Side-chain swaps in a nanobody modelled against Skp

The target is the bacterial outer membrane chaperone Skp: MKHLLLSLLFVFSAVSAQESKVGTIDIDYILGLMPELSAVQEQVTAYQTELSEGYAEKLSTYEKALQNYRDNESLLTLMQKKTKEDSLMVMQNELGQYQQNGNQLLALRQEDFMQPLYTKVGQSLERVAEAGGYTQVLLRDNNVVYIDNRFDLTLAVLKDLGIEVPKEQE

The starting nanobody (both chains numbered sequentially): EVQLQASGGGLVQAGGSLRLSCAASRSISRALSMGWYRQAPGKQRELVASITSAGLTYYPDSVKGRFAISRDNAENTVYLQMNSLKPEDTAVYYCNTFVLGSPNFWGQGTQVTVSS

Here is the predicted structure of the unmutated complex.
């Protein structure tokens, strides 16, 4: 009885702790081979062009107002000069805010357009890592000083995604 | 914010060659793509070459076979080799990068003028 219970506990204890198996992945390389990347670039470029055209329109309006003020300044009363100068200052501040807001909006739009690609790679990585028994996968960047290439998952993820790696020309 | 400076433009006769350079103010090792664009007077800016982080290149039919893009991450520089130039290649040439979280505005370009 006592030896059977110890045998049962010993079998249960012999379910080994999972060994750590660490891999790496070069996500930037994978993203660079994804056919969806060109569509994302087109969308980002189109949005960037839209922002640039909006800025150019506001800049043109400001430049015309400034030139008109300079051309007619001698005809204005002191109160009229102050009113025009305050209006020009508001326009100048709006230009600065438009550019800063545009940069922030562009960065957010880039991330939004990339999200489907990240999801696709992440799901593929999960499948490949689970099938290979990996417990952690690190981005292959400057923080990875050494890795055995047998534990790099980049090509396996590309294969799982159905993406052909370009062959060397030899 | 990545700042880009395009250079190497000039006046060249049809059939000639030019090599454009684009120096980045920061590392381009995380750029997913880099590209060359051109804008002729009265026309929209158009892509003429791109190269991805995997080295995959793209060219529209108008320049395919004549233009070659390359990147040197160690030098933070992108190149455009332009061969067999035609008068219709006359434009201001700009470079751009696609780095997540690092939006770029179009800076100054470099003028390329191809005489017949």
């Amino acid at each position: 009885m006592k030896h059977l219970l110890l045998s049962l506990l010993f079998v249960f204890s012999a379910v080994s702790a999972q060994e750590s198996k660490v891999g790496t992945i070069d996500i930037d390389y994978i993203l660079g081979l994804m056919p969806e990347l060109s569509a994302v670039q087109e969308q980002v470029t189109a949005y960037q062009t839209e922002l640039s055209e909006g800025y150019a329109e506001k800049l043109s309006t400001y430049e015309k107002a400034l030139q008109n003020y300079r051309d007619n300044e001698s005809l204005l009363t002191l109160m009229q000069k102050k009113t025009k100068e305050d209006s020009l200052m508001v326009m100048q501040n709006e230009l600065g805010q438009y550019q800063q807001n545009g940069n922030q909006l562009l960065a957010l739009r880039q991330e939004d357009f990339m999200q489907p690609l990240y999801t696709k790679v992440g799901q593929s990585l999960e499948r490949v890592a689970e099938a290979g028994g990996y417990t952690q996968v690190l981005l292959r960047d400057n923080n990875v000083v050494y890795i055995d290439n047998r534990f790099d998952l980049t090509l396996a993820v590309l294969k799982d995604l159905g993406i052909e790696v370009p062959k060397e020309q030899e | 914010e990545v700042q880009l400076q395009a250079s190497g433009g000039g006046l060249v006769q049809a059939g000639g060659s030019l090599r454009l350079s684009c120096a980045a103010s920061r590392s381009i090792s995380r750029a997913l793509s880099m590209g060359w664009y051109r804008q002729a007077p009265g026309k929209q800016r158009e892509l003429v070459a791109s190269i991805t982080s995997a080295g995959l290149t793209y060219y529209p039919d108008s320049v395919k076979g004549r233009f070659a893009i390359s990147r040197d991450n160690a030098e933070n520089t992108v190149y455009l080799q332009m061969n067999s130039l035609k008068p219709e290649d006359t434009a201001v040439y700009y470079c751009n990068t696609f780095v997540l979280g690092s939006p770029n505005f179009w800076g100054q370009g470099t003028q390329v003028t191809v005489s017949s």

All structures and binding effects here came from computational prediction, not from experiments.

The first trial, P103G in the binder's CDR3, was predicted to be strongly beneficial. The proline had rested against target N103, L106 and A107, whereas the glycine made a backbone hydrogen bond to target Q110. Binder S102 also bonded to Q110, and binder N96 and N104 to target Q41, although binder F98 lost some hydrophobic contact. Removing the rigid ring probably let the loop settle against these glutamines. This became the baseline.

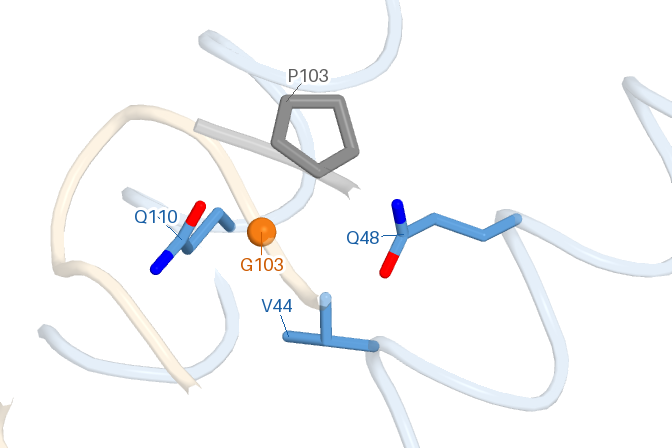
P103G near target V44, Q48 and Q110, with the old side chain gray, the new one orange and target residues blue. Throughout, dashed lines are the polar contacts of just the one model drawn; the text follows the consensus of the predictions, so the two can differ.

Trial 2, L56G in CDR2, was predicted to bind far more weakly. The leucine had only grazed target G32 and L33, yet without it the model could not place the binder reliably. So little contact does not explain the loss, though glycine may have loosened CDR2.

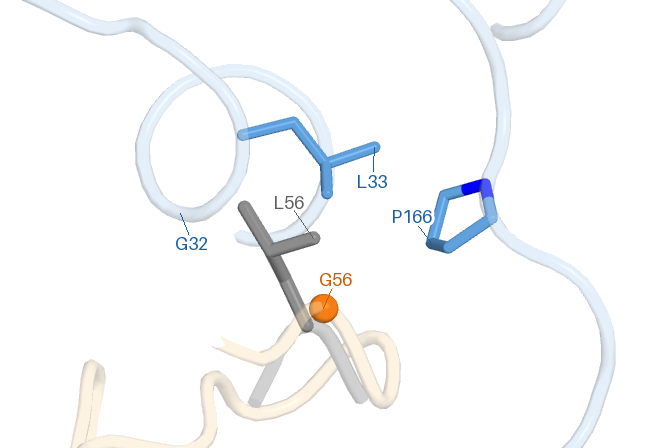
L56G with target G32, L33 and P166.

Trial 3 combined L56G/L100R, which the calculation strongly disfavored. In CDR3, L100 had lain against target M114 and Y118. The arginine instead formed a salt bridge with target D28, while binder R30 lost its own bridge to D28 and binder A54 lost contact with target G32. Since L56G had been damaging alone, the arginine could not be judged here.

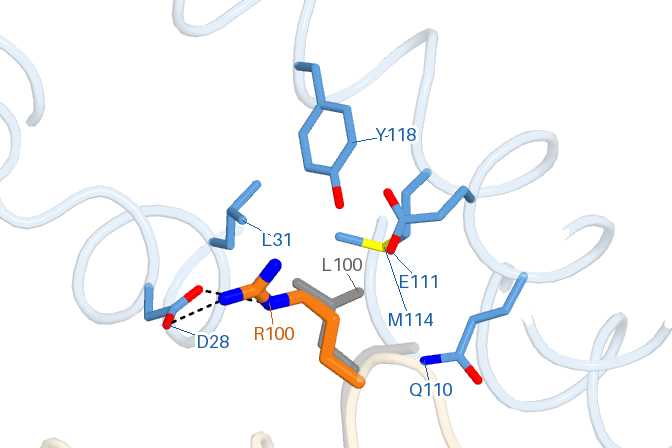
L100R with target D28, M114, Y118 and nearby residues.

In trial 4, S33A/V99P, in CDR1 and CDR3 respectively, was expected to reduce affinity. Before and after, these positions just brushed target Q41 and Q110, but the binder as a whole shifted. Its framework met target T45 and T49, while binder N96 lost its hydrogen bond to Q41 and binder L100 left target M114. This trial alone could not separate the swaps.

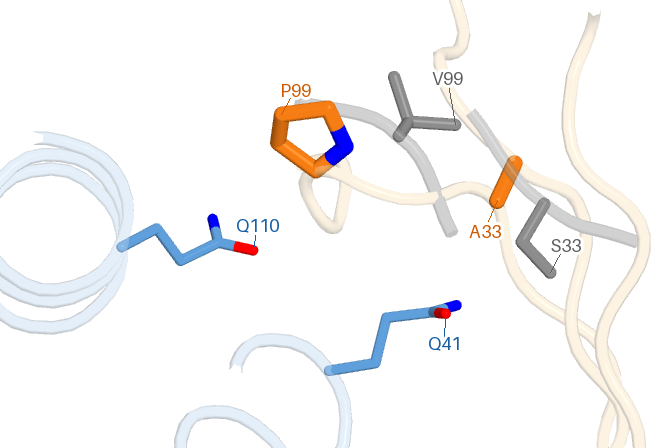
S33A/V99P with target Q41 and Q110.

L56R/N104Q, in trial 5, was predicted to be highly deleterious. Binder N104 in CDR3 had hydrogen-bonded to target Q41, T45 and Q48, and the variant had no dependable binding position. Glutamine keeps the amide but extends it by a carbon, perhaps too far for that network. The charge introduced at binder position 56 could equally have been responsible.

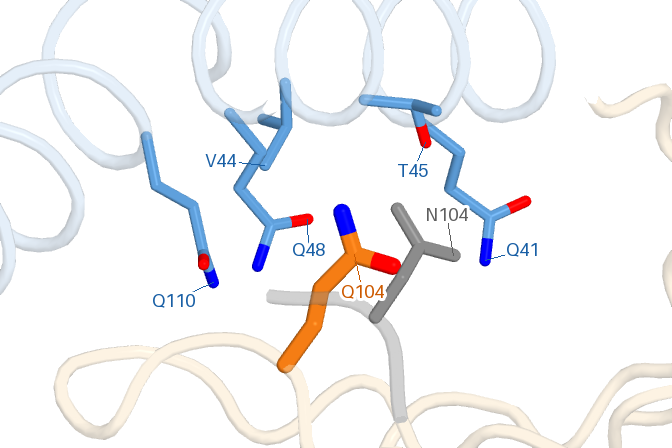
N104Q with target Q41, V44, T45, Q48 and Q110.

Trial 6 took V99P alone, and it was predicted to be neutral. Where valine had skimmed target Q110, proline made a backbone hydrogen bond to it. However, binder L100 came away from target M114 and Y118, so gains and losses may have cancelled. The baseline stayed unchanged.

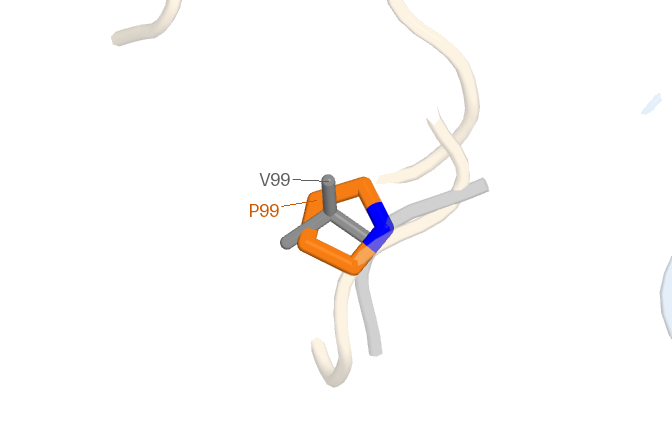
V99P in the binder's CDR3.

Trial 7, S33A alone, was predicted to diminish binding sharply. Alanine, like serine, made only glancing contact with target Q41, but binder G101 and S102 lost their backbone hydrogen bonds to target Q110. The effect seemed indirect, with a smaller CDR1 side chain altering how CDR3 sat. It also made S33A the likelier cause of the loss in trial 4.

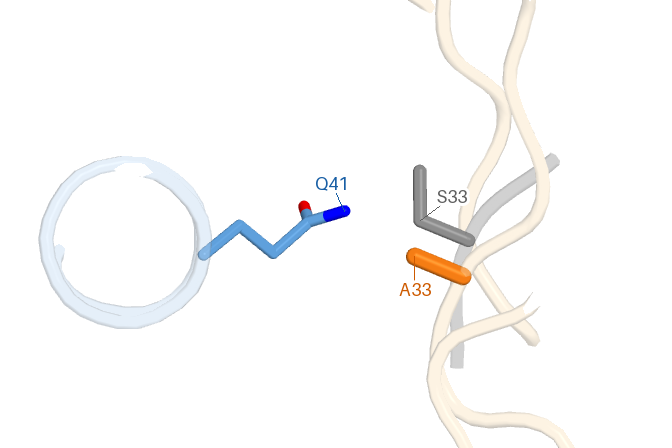
S33A with target Q41.

Trial 8 paired V99P/L100R and was predicted to bind more tightly. P99 again bonded through its backbone to target Q110, though binder G101 no longer did. R100 formed a salt bridge with target D28 while still lying against Y118, and binder L32 picked up target M114, which L100 had contacted. Arginine's long chain and charged tip suit an aromatic ring with an acid nearby. Because V99P alone had been neutral, the gain pointed to L100R, at least alongside the proline. Both swaps joined P103G in the baseline.

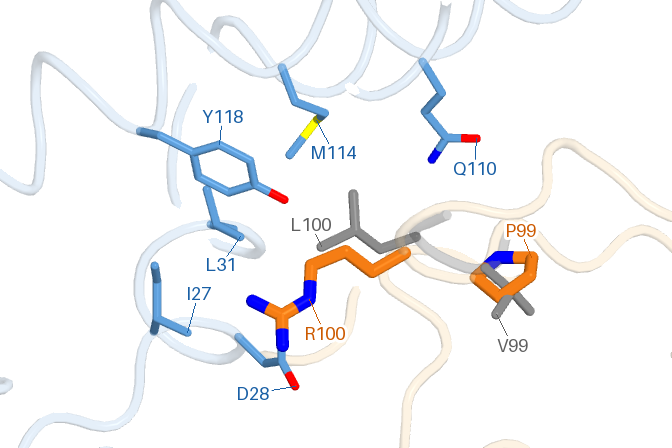
V99P/L100R with target D28, Q110, M114, Y118 and nearby residues.

For trial 9, F98H/R100K in CDR3, the calculation expected a large drop in affinity. F98 had nestled against target V40, Q41, V44 and Q110, and the variant could not be positioned with confidence. Histidine is more polar and may have suited the valines poorly, while lysine keeps the charge but lacks arginine's reach and flat, hydrogen-bonding tip. Either could have mattered.

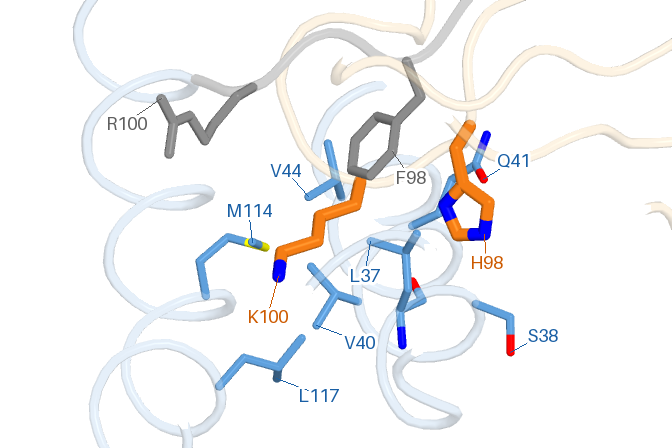
F98H/R100K with target V40, Q41, V44, M114 and nearby residues.

L32Y/G101L, trial 10, was heavily disfavored by the calculation. Binder L32 in CDR1 had sat among target L31, L37 and M114, and G101 in CDR3 had lightly touched target A107 and Q110. No trustworthy complex emerged. Both swaps added bulk, so crowding was plausible at either site, as was lost flexibility in CDR3.

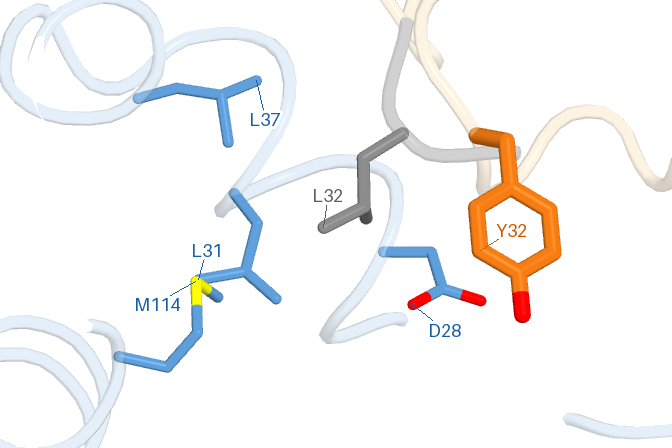
L32Y with target D28, L31, L37 and M114.

Trial 11 made the CDR2 swap A54Y, predicted to bind much more weakly. Alanine had fitted against target Y29, G32 and L33. Tyrosine lay against target D26 and D141 instead, and the binder moved, breaking the hydrogen bonds from its T52 and S53 to the backbone of target G32 and D28. The ring was probably too large for such a close approach to the helix.

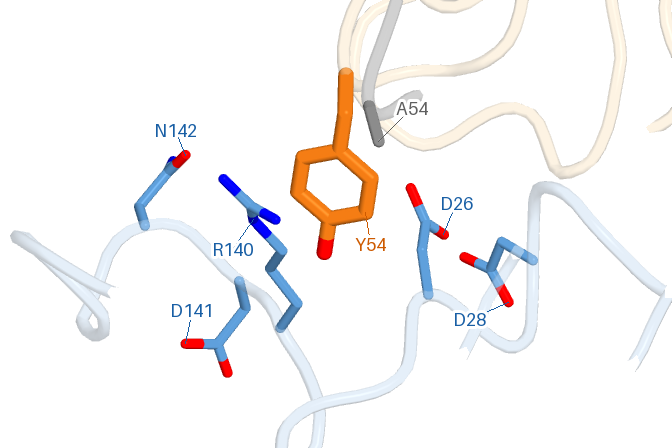
A54Y with target D26, D28, R140, D141 and N142.

With S33L in trial 12, predicted binding was essentially unchanged. Leucine made fuller contact than serine, reaching target L37 as well as Q41, and binder W106 gained a hydrogen bond to target Q48. These additions brought no clear benefit, and the swap was not kept. The serine hydroxyl thus seemed dispensable here, so alanine's problem may have been its size.

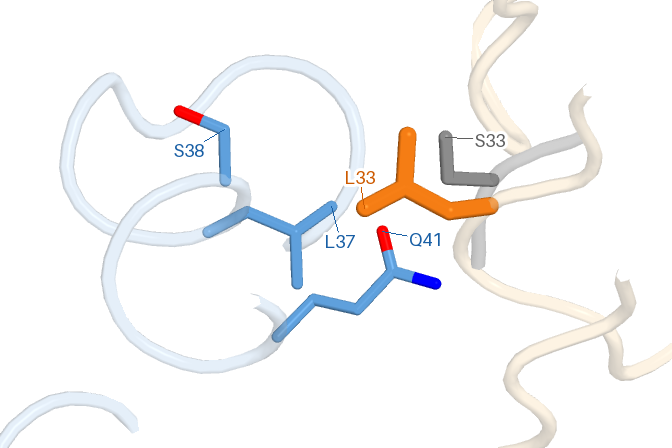
S33L with target L37, S38 and Q41.

Trial 13, F98L/S102R in CDR3, was expected to reduce affinity greatly, and the binder's placement became uncertain. Leucine may have covered target V40 and V44 less well than the phenyl ring, or arginine may have disturbed the backbone hydrogen bond from binder position 102 to target Q110. The pairing left the cause open.

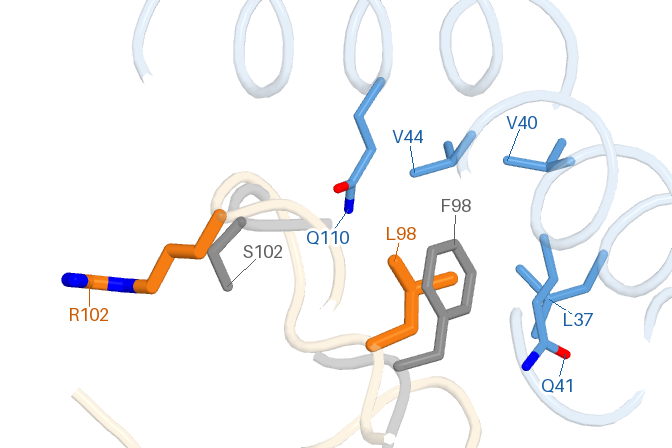
F98L/S102R with target L37, V40, Q41, V44 and Q110.

In trial 14, N104D was predicted to be severely deleterious, and the model settled on no convincing arrangement. Aspartate nearly matches asparagine in shape, but it is charged and its side chain cannot donate hydrogen bonds. That suggested the network with target Q41, T45 and Q48 relied on a neutral amide, and, if glutamine contributed to the loss in trial 5, a short one.

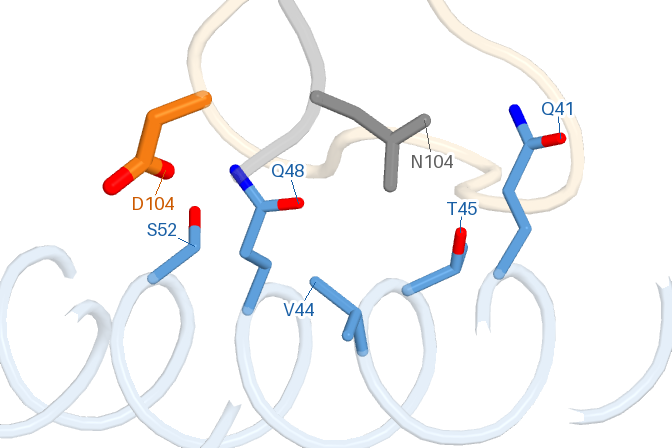
N104D with target Q41, V44, T45, Q48 and S52.

Trial 15, S102F, was predicted to diminish binding. Serine's backbone hydrogen bond to target Q110 gave way to a marginal contact. Although that bond did not involve the side chain, a bulky replacement may have pulled the loop out of position.

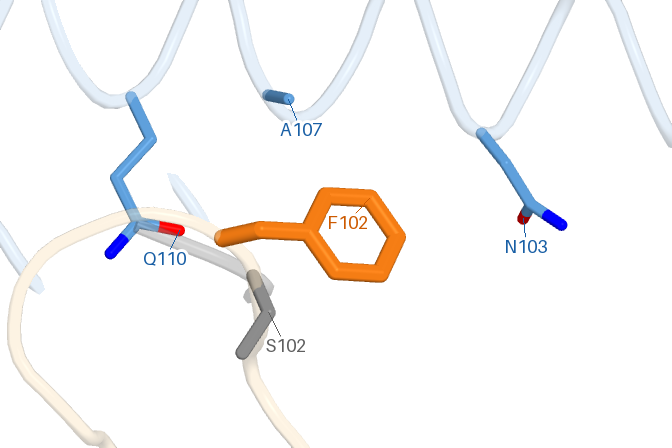
S102F with target N103, A107 and Q110.

L32F, in trial 16, was strongly disfavored by the calculation and gave no reliable model of the complex. Phenylalanine is hydrophobic like leucine, so shape was the likelier problem: a rigid ring may not have fitted among target L31, L37 and M114. The same could explain trial 10, without clearing G101L.

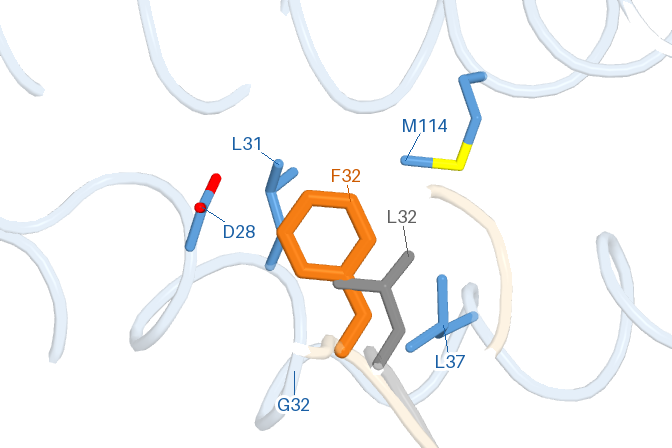
L32F with target D28, L31, G32, L37 and M114.

The best design came from trial 8 and carried V99P/L100R/P103G. It was predicted to bind far more tightly than the starting nanobody, with a confidently modelled interface: EVQLQASGGGLVQAGGSLRLSCAASRSISRALSMGWYRQAPGKQRELVASITSAGLTYYPDSVKGRFAISRDNAENTVYLQMNSLKPEDTAVYYCNTFPRGSGNFWGQGTQVTVSS

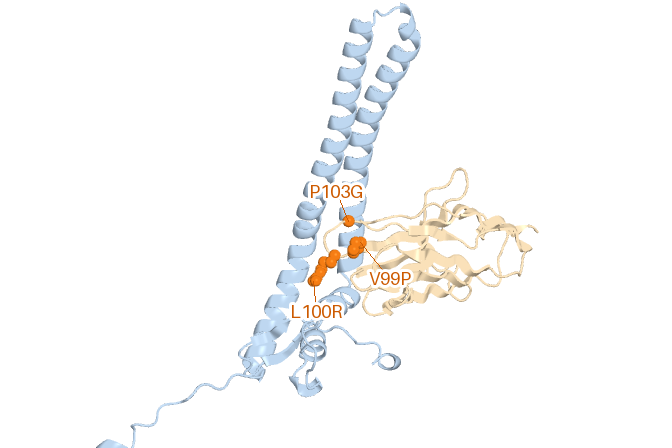
The final complex, with the target pale blue, the binder pale orange and the changed side chains as orange spheres.

On this largely helical face of Skp, the predictions favored a CDR3 that offered its backbone to target Q110 from positions 99, 102 and 103, with glycine at 103 and serine at 102. They favored arginine at binder 100, alongside P99, to reach target D28 and Y118, and asparagine at 104 for target Q41, T45 and Q48, with binder N96 also bonding to Q41. Hydrophobic contact came from binder L32 against target L31, L37 and M114, and from binder F98 against target V40 and V44, although F98 was never swapped alone. In CDR2, a small residue at 54 appeared to let T52 and S53 reach the target backbone.

Within the binder, the predictions argued against aromatic rings at 32, 54 and 102, aspartate at 104, and trimming S33 to alanine or L56 to glycine, even though those last two positions made little direct contact.